Nanobody design against the DUF6894 domain-containing protein of Rhizobium radiobacter

Target sequence: MPRYFFHVRDAEGLSVDTEGAMLSDDERACIEAVQAAREMLAEKILKNEVVDGAEFEVVRGDGVLVAKIPLKSVVRFE

Starting nanobody, numbered sequentially along the chain: QVQLVESGGGLVQPGRSLRLSCAASGYKLSDFYNAWYRQAPGKQRELVASISSDGRTDYADSVKGRFTISRDNGKNTVYLQMNSLKPEDTAVYYCNVLPDIYWGQGTQVTVSS

Predicted complex (target, then binder):
Amino acid sequence: MPRYFFHVRDAEGLSVDTEGAMLSDDERACIEAVQAAREMLAEKILKNEVVDGAEFEVVRGDGVLVAKIPLKSVVRFE
Amino acid sequence: QVQLVESGGGLVQPGRSLRLSCAASGYKLSDFYNAWYRQAPGKQRELVASISSDGRTDYADSVKGRFTISRDNGKNTVYLQMNSLKPEDTAVYYCNVLPDIYWGQGTQVTVSS
């Protein structure tokens, strides 16, 4: 199973995921990243924090950039 | 808000080709994992082809060599070129960004003589 890294980029820079997770494929990695983004966004909302354009960067262990997932993109508005 | 609109489906004879399009609004496609899925009647939806943010592609074994996924960032559109179509390719084809969240309405592809 490939290893995937879920880095977080915001206005202050990149928070690097050094551990990563073993996942079956790119699709699963994106599903996990969406869930993580929803959790992080919910926490920011509860704390009345600015989202400030934060996003996950999903990188496979071979260096492939699979996706960028802005926290705002994982919630539906009207 | 993300919206996806598929087009290009139709009824074709075996051995012919079709090109499906998925036009997106509300986001920049090149930032995301983009995929085509299909669902035949009575079957589960299956992944057909995917393209990563940096352009790496992957395909289901059943379509390798016949289908090609591509992306035009200037038009914010993902394509599925389907060559050498077979009756077993008959299905509704969906484009997807962010699994579990953004799906198009689907476009019907029917391969029959």
């Amino acid at each position: 199973m490939p290893r995937y890294f879920f880095h977080v980029r915001d206005a202050e820079g990149l928070s690097v995921d050094t551990e990563g997770a073993m996942l079956s494929d790119d699709e699963r990695a994106c599903i996990e990243a969406v869930q993580a983004a929803r959790e992080m966004l919910a926490e920011k909302i509860l704390k009345n924090e600015v989202v400030d354009g934060a996003e996950f960067e999903v990188v496979r262990g071979d260096g492939v950039l699979v996706a960028k997932i802005p926290l705002k993109s994982v919630v539906r508005f009207e | 808000q993300v919206q996806l609109v598929e087009s290009g489906g139709g009824l074709v004879q075996p051995g012919r080709s079709l090109r499906l399009s998925c036009a997106a609004s509300g986001y920049k496609l090149s930032d995301f994992y983009n995929a085509w899925y299909r669902q035949a009647p009575g079957k589960q939806r299956e992944l057909v082809a995917s393209i990563s943010s940096d352009g790496r592609t992957d395909y289901a074994d059943s379509v390798k060599g016949r289908f090609t996924i591509s992306r035009d960032n200037g038009k914010n559109t993902v394509y599925l070129q389907m060559n050498s179509l077979k009756p077993e390719d008959t299905a509704v084809y969906y484009c997807n960004v962010l699994p579990d969240i953004y799906w198009g309405q689907g476009t019907q592809v029917t391969v029959s003589s």

All structures and binding changes described here were predicted by computation, not observed in experiments.

1. As for arginine in place of Pro99 and phenylalanine in place of Tyr102, both in the nanobody's CDR3, the binder ended up with weaker predicted binding. Neither this candidate nor the starting design could be placed reliably on the target, so contacts offered no explanation. The starting design was kept.

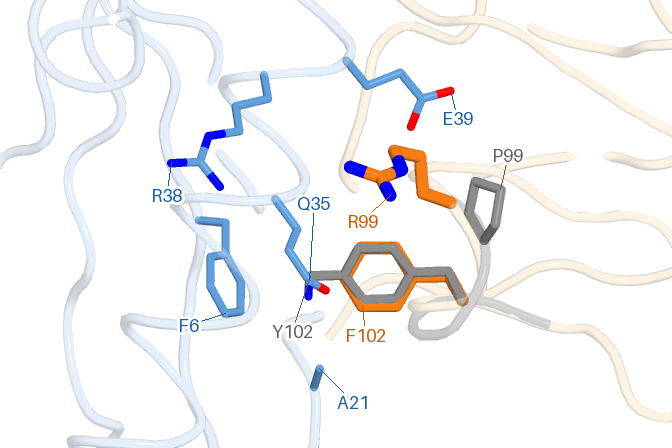
Arginine in place of Pro99 and phenylalanine in place of Tyr102 near target Phe6, Gln35 and Arg38, with the old binder laid onto the new pose (old side chains gray, new ones orange, target residues blue). Each close-up shows one of several predicted models, with close polar atoms joined by dashes; the text goes by what most predictions agree on, which may be fewer bonds.

2. Predicted affinity for the variant with threonine in place of Ser52, in CDR2, went up. The nanobody now had a defined pose, with Thr52 resting against target Val64 and Val66, where a loop runs into a strand. Threonine keeps serine's hydroxyl and adds a methyl group, which probably suited these two nonpolar side chains. This became the best design so far.

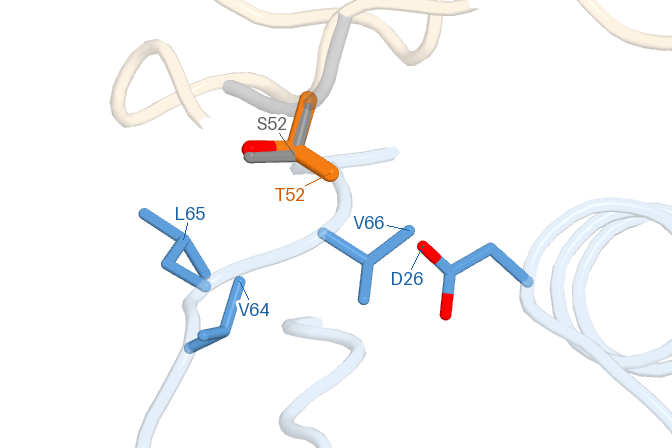
Threonine in place of Ser52, with target Asp26, Val64, Leu65 and Val66.

3. The variant with threonine in place of Ser53 and tryptophan in place of Arg56, both in CDR2, was modelled as equivalent to the best design so far. Thr53 kept serine's contact with target Leu65 and backbone hydrogen bond to Val66, and added hydrogen bonds to the backbones of both. Trp56 still lay against target Val64, without arginine's positive charge near target Arg60. These apparent gains brought no net benefit, and neither mutation was kept.

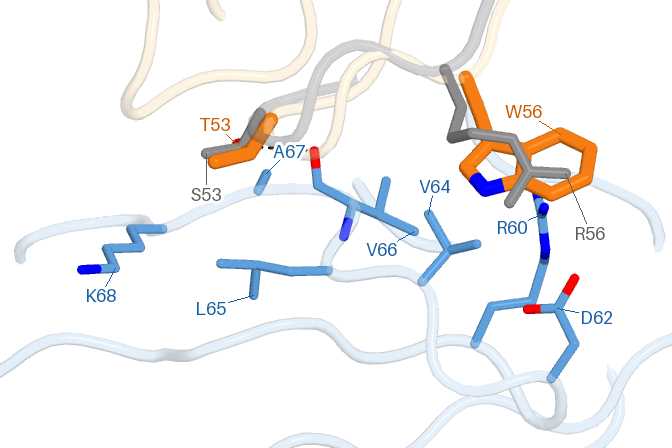
Threonine in place of Ser53 and tryptophan in place of Arg56, with target Arg60, Val64, Leu65 and Val66.

4. As for phenylalanine in place of Tyr33 in CDR1 and leucine in place of Pro99, the binder ended up with about the same predicted affinity. Without the hydroxyl, the ring at 33 still met target Asp26, Glu27 and Cys30 on a helix and Val66 on the strand. Leu99 added target Glu27 to proline's contacts with Cys30 and Ile31, but binder Ile101 lost target Val34, perhaps offsetting this. The candidate was set aside.

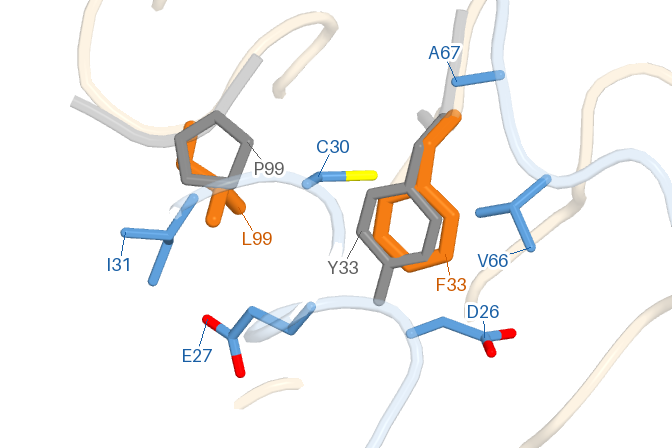
Phenylalanine in place of Tyr33 and leucine in place of Pro99, with target Asp26, Glu27, Cys30, Ile31 and Val66.

5. Predicted affinity for the variant with leucine in place of Phe32 and arginine in place of Tyr33, both in CDR1, stayed about the same. Phe32 had leaned on target Pro70 and Ser73, whereas Leu32 only grazed Val66, Ala67 and Lys68. Arg33 kept tyrosine's partners, suggesting that a long chain could stand in for the ring. Binder Leu98 traded target Val34 for Ser73. The candidate was not kept.

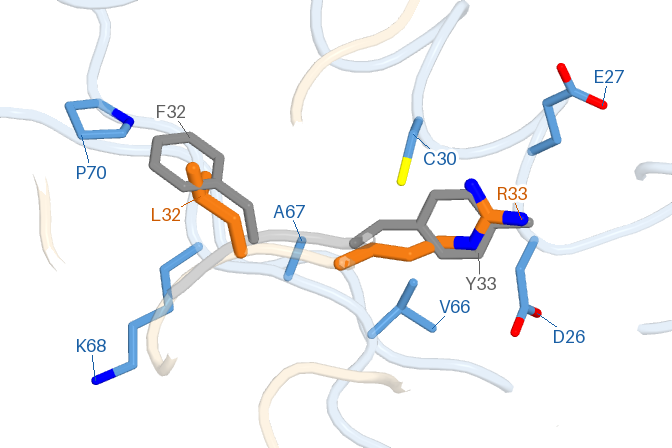
Leucine in place of Phe32 and arginine in place of Tyr33, with target Asp26, Glu27, Cys30, Val66 and Pro70.

6. The variant with valine in place of Phe32 and leucine in place of Pro99 was modelled as a severely compromised binder. No reliable pose remained to replace their contacts with target Pro70, Ser73, Cys30 and Ile31. Leu99 had been tolerated in candidate 4, which cast suspicion on the short, branched valine, although the combination could have been responsible. Both were dropped.

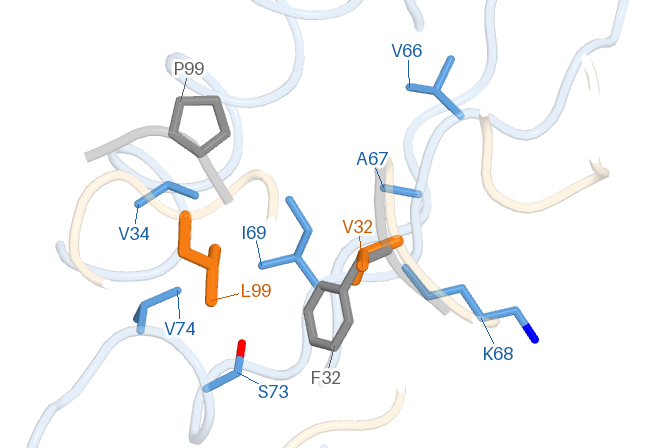
Valine in place of Phe32 and leucine in place of Pro99, laid onto the earlier pose beside target Val34, Lys68, Ile69 and Ser73.

7. As for methionine in place of Pro99 and glutamine in place of Asp100, both in CDR3, the binder ended up with weaker predicted binding. It also docked differently. Position 99 left target Cys30 and Ile31 for Phe6, Glu32 and Ala36, while position 100 went from brushing target Arg38 to lying against Asp17. The new contacts apparently did not make up for the old pose, and the candidate was discarded.

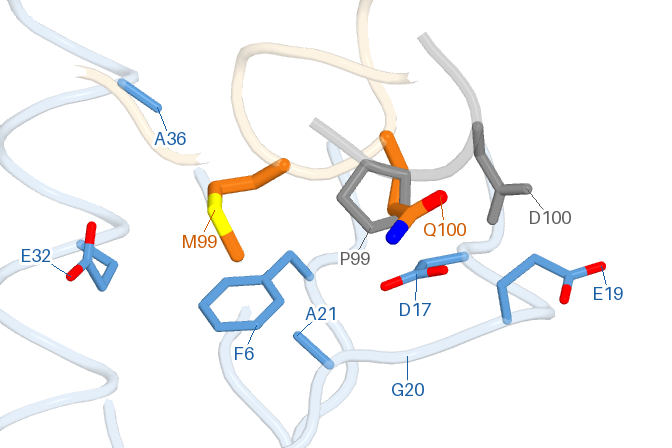
Methionine in place of Pro99 and glutamine in place of Asp100 near target Phe6, Asp17, Glu32 and Ala36, with the old binder laid onto the new pose.

8. Predicted affinity for the variant with serine in place of both Thr52 and Asp54, in CDR2, went down. Asp54 had touched target Val64 and Leu65 and hydrogen-bonded to the Leu65 backbone, but the pose now became uncertain. Undoing the mutation from candidate 2 may have been enough to cause this, so the effect of Ser54 was unclear. Neither was kept.

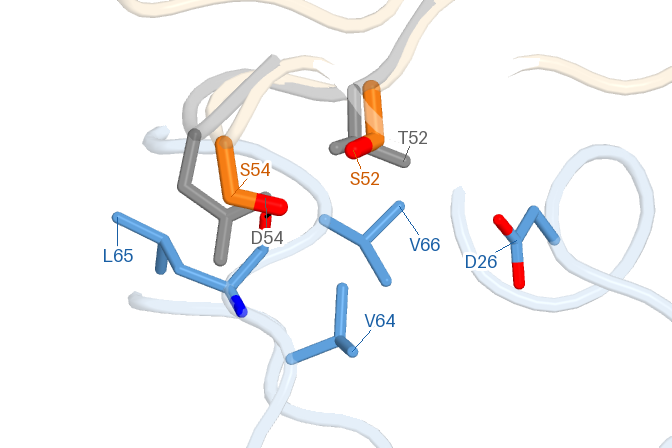
Serine in place of Thr52 and Asp54, with target Val64, Leu65 and Val66.

9. The variant with alanine in place of Ser53 in CDR2 and glutamate in place of Ile101 in CDR3 was modelled as an improved binder. Ala53 stayed against target Leu65 and formed backbone hydrogen bonds with both Leu65 and Val66, pairing that needs no side-chain hydroxyl. Glu101 made no lasting contact, giving up isoleucine's contacts with target Val34, Arg38, Val74 and Arg76. The gain was not clearly explained, since Thr53 had made the same backbone bonds in candidate 3. Both mutations were carried forward.

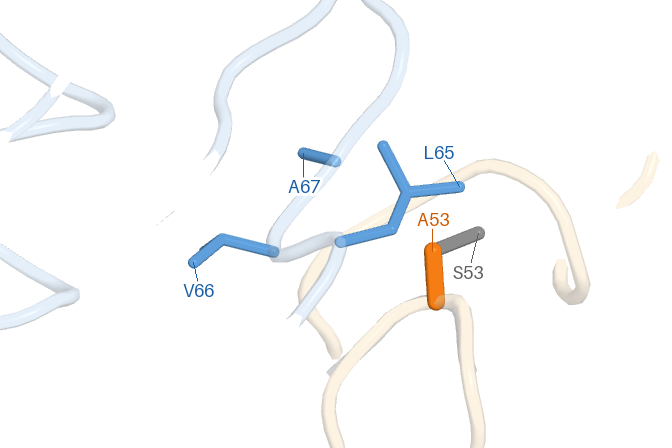
Alanine in place of Ser53, with target Leu65, Val66 and Ala67.

10. As for leucine in place of Asp54 and phenylalanine in place of Pro99, the binder ended up with far weaker predicted binding. It no longer had a dependable pose. Leucine's side chain cannot hydrogen-bond to the backbone of target Leu65, and phenylalanine may have been too bulky beside target Glu27, Cys30 and Ile31, where proline had sat. Either could have been the cause, and both were dropped.

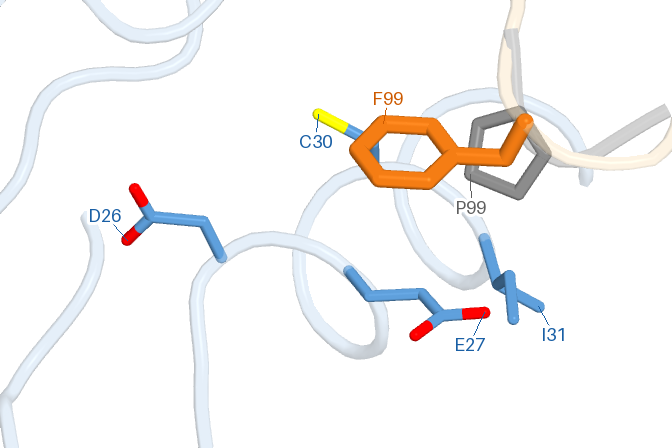
Phenylalanine in place of Pro99, with target Asp26, Glu27, Cys30 and Ile31.

11. Predicted affinity for the variant with leucine in place of Phe32 and phenylalanine in place of Tyr33 went up. Leu32 gave up target Pro70 and only skimmed the strand from Val66 to Lys68. Phe33 kept target Asp26, Glu27, Cys30 and Val66, possibly settling there more easily without a hydroxyl to bury. Each mutation had appeared earlier in a neutral pair, so neither could be credited alone. This became the best design so far.

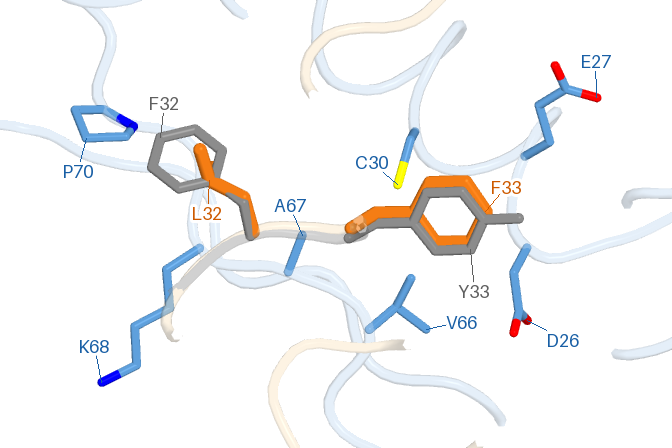
Leucine in place of Phe32 and phenylalanine in place of Tyr33, with target Asp26, Glu27, Cys30, Val66 and Pro70.

12. The variant with asparagine in place of Asp31, in CDR1, was modelled as a compromised binder. The backbone hydrogen bond with target Lys68 survived, but the packing against that lysine did not. Aspartate's negative charge had probably helped hold the positive side chain close, which a neutral amide of similar size would do less well. Asp31 was retained.

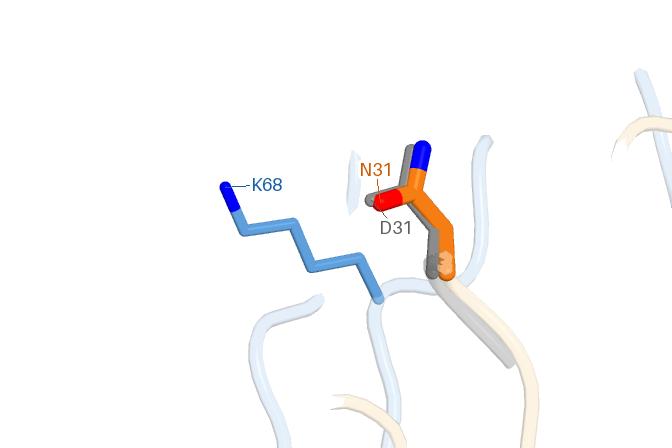
Asparagine in place of Asp31, with target Lys68.

13. As for threonine in place of Asn34 in CDR1 and phenylalanine in place of Tyr102 in CDR3, the binder ended up with stronger predicted binding. Position 34 had no consistent target contact before or after, and Phe102 lay against target Arg76 as tyrosine had. Binder Pro99 gained a contact with target Ser73, so the benefit may have come indirectly from how the loops sat. Both mutations were carried forward.

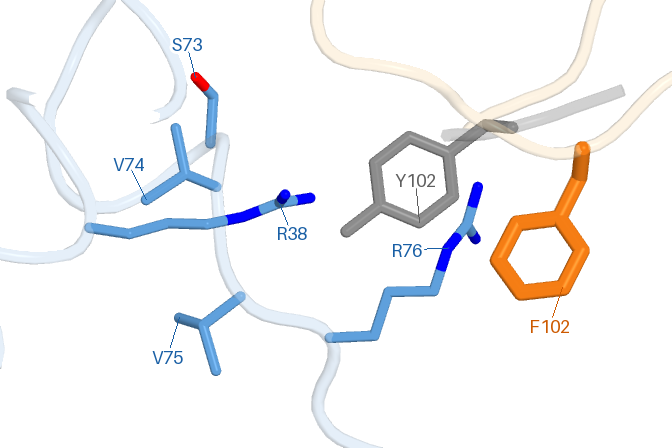
Phenylalanine in place of Tyr102, with target Arg38, Ser73, Val74 and Arg76.

14. Predicted affinity for the variant with serine in place of both Lys28 in CDR1 and Asp54 in CDR2 went down. Neither residue at 28 steadily touched the target. Ser54 preserved the hydrogen bonds and packing with target Leu65 but lost Val64. The shorter reach of serine was a plausible cause, though an indirect effect from position 28 could not be excluded. The candidate was set aside.

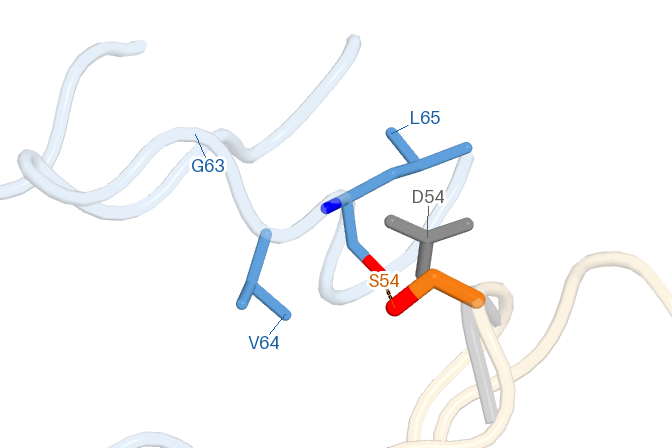
Serine in place of Asp54, with target Gly63, Val64 and Leu65.

15. The variant with glycine in place of Pro99 was modelled as an improved binder. Proline had rested on target Val34, Ser73 and Val74, whereas glycine only brushed Glu27 and Ile31. Neighbouring binder Leu98, however, gained target Val34 and Ile69. Removing the rigid ring probably let CDR3 seat that leucine between helix and strand. This seemingly outweighed losing binder Leu47's contact with target Glu27 and a salt bridge that binder Glu101 had by then formed with target Arg38. Gly99 was kept.

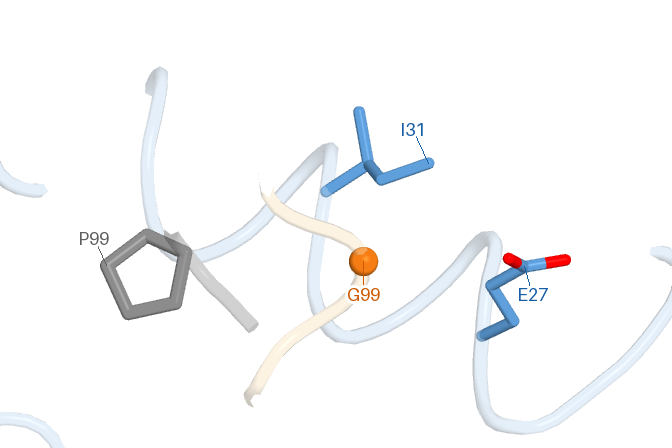
Glycine in place of Pro99 near target Glu27 and Ile31, with the old binder laid onto the new pose.

16. As for alanine in place of Thr52, the binder ended up with far weaker predicted binding. Threonine had fitted against target Val64 and Val66, but alanine scarcely reached them or Leu65. Together with the serine results, this suggested that the site needed threonine's branched shape to fill it. Thr52 stayed.

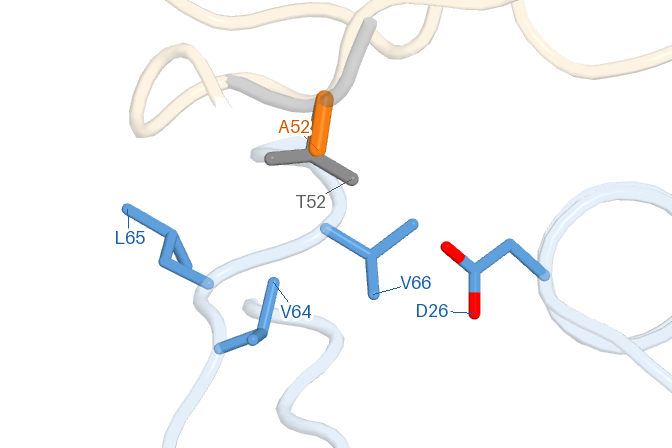
Alanine in place of Thr52, with target Val64, Leu65 and Val66.

17. Predicted affinity for the variant with valine in place of Asp31 and tyrosine in place of Thr52 went down sharply. No convincing pose was found. Valine removed the negative charge beside target Lys68, and tyrosine may have been too large for threonine's space against target Val64 and Val66. The two effects could not be separated, and both mutations were dropped.

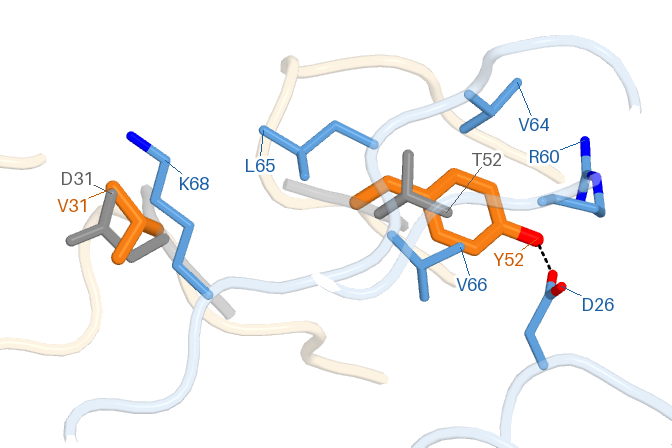
Valine in place of Asp31 and tyrosine in place of Thr52, with target Val64, Val66 and Lys68.

18. The variant with glutamine in place of Leu32 was modelled as a badly compromised binder. Glutamine hydrogen-bonded to the backbone of target Lys68, whereas leucine had only lightly touched Val66, Ala67 and Lys68, so the contacts did not explain the loss. A sizeable nonpolar residue here may have helped to shape CDR1. Leu32 was retained.

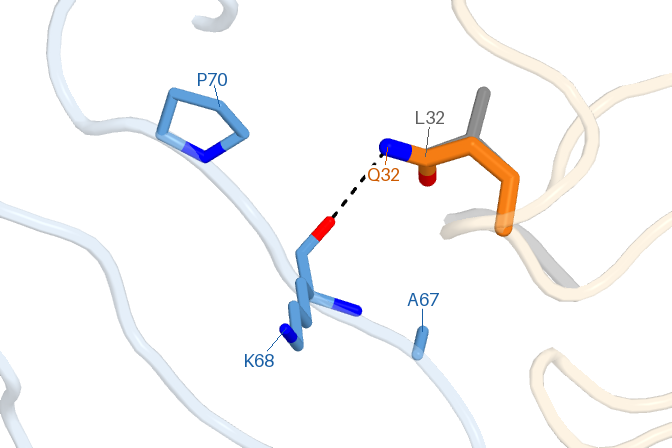
Glutamine in place of Leu32, with target Ala67, Lys68 and Pro70.

19. As for leucine in place of Phe102, the binder ended up with about the same predicted affinity. Leucine lay against target Arg76 just as phenylalanine had, suggesting that this contact needed nonpolar bulk but not necessarily a ring. Phe102 was kept.

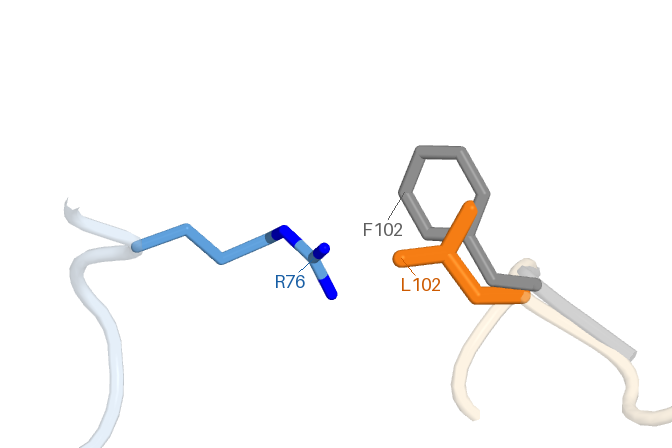
Leucine in place of Phe102, with target Arg76.

The best design overall was candidate 15, with Leu32, Phe33, Thr34, Thr52, Ala53, Gly99, Glu101 and Phe102 as its changes from the start. It was predicted to bind far better than the starting nanobody, in a confidently modelled pose.

Final sequence: QVQLVESGGGLVQPGRSLRLSCAASGYKLSDLFTAWYRQAPGKQRELVASITADGRTDYADSVKGRFTISRDNGKNTVYLQMNSLKPEDTAVYYCNVLGDEFWGQGTQVTVSS

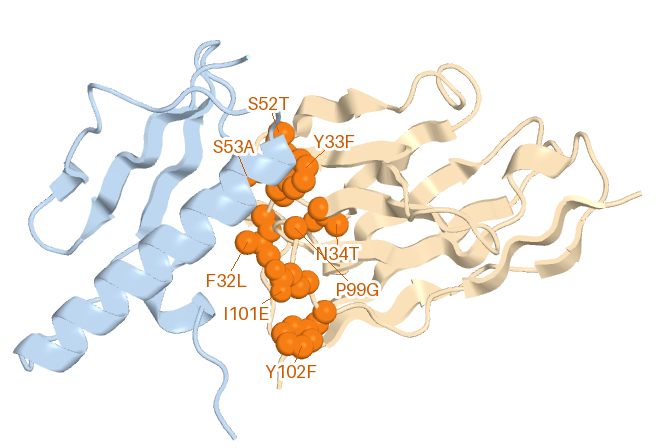
The final complex, with the target pale blue, the binder pale orange and the side chains that differ from the start as orange spheres.

Against this target, the predictions favored a binder that followed the backbone from target Leu65 to Lys68 and covered the adjacent helix. CDR2 carried much of this interface. Threonine suited position 52, against target Val64 and Val66. Ala53 paired through its backbone with target Leu65 and Val66, and aspartate at 54 hydrogen-bonded to Leu65 while reaching Val64. In CDR1, the predictions preferred a negative charge at 31 beside target Lys68 and a sizeable nonpolar residue at 32.

On the helix side, the favored design placed Phe33 against target Asp26, Glu27, Cys30 and Val66, with framework Tyr37 hydrogen-bonded to Glu27. Glycine at 99 appeared to let Leu98 cover target Cys30, Val34 and Ile69. Target Arg76 was met by a salt bridge from Asp100 and by Phe102, where leucine served about as well.

The predictions argued most clearly against alanine or serine at 52, asparagine at 31 and glutamine at 32. Tyrosine at 52, valine at 31 or 32, serine or leucine at 54, and arginine, methionine or phenylalanine at 99 were also disfavored, though only as members of pairs. Extra hydrogen bonds alone did not reliably raise predicted affinity.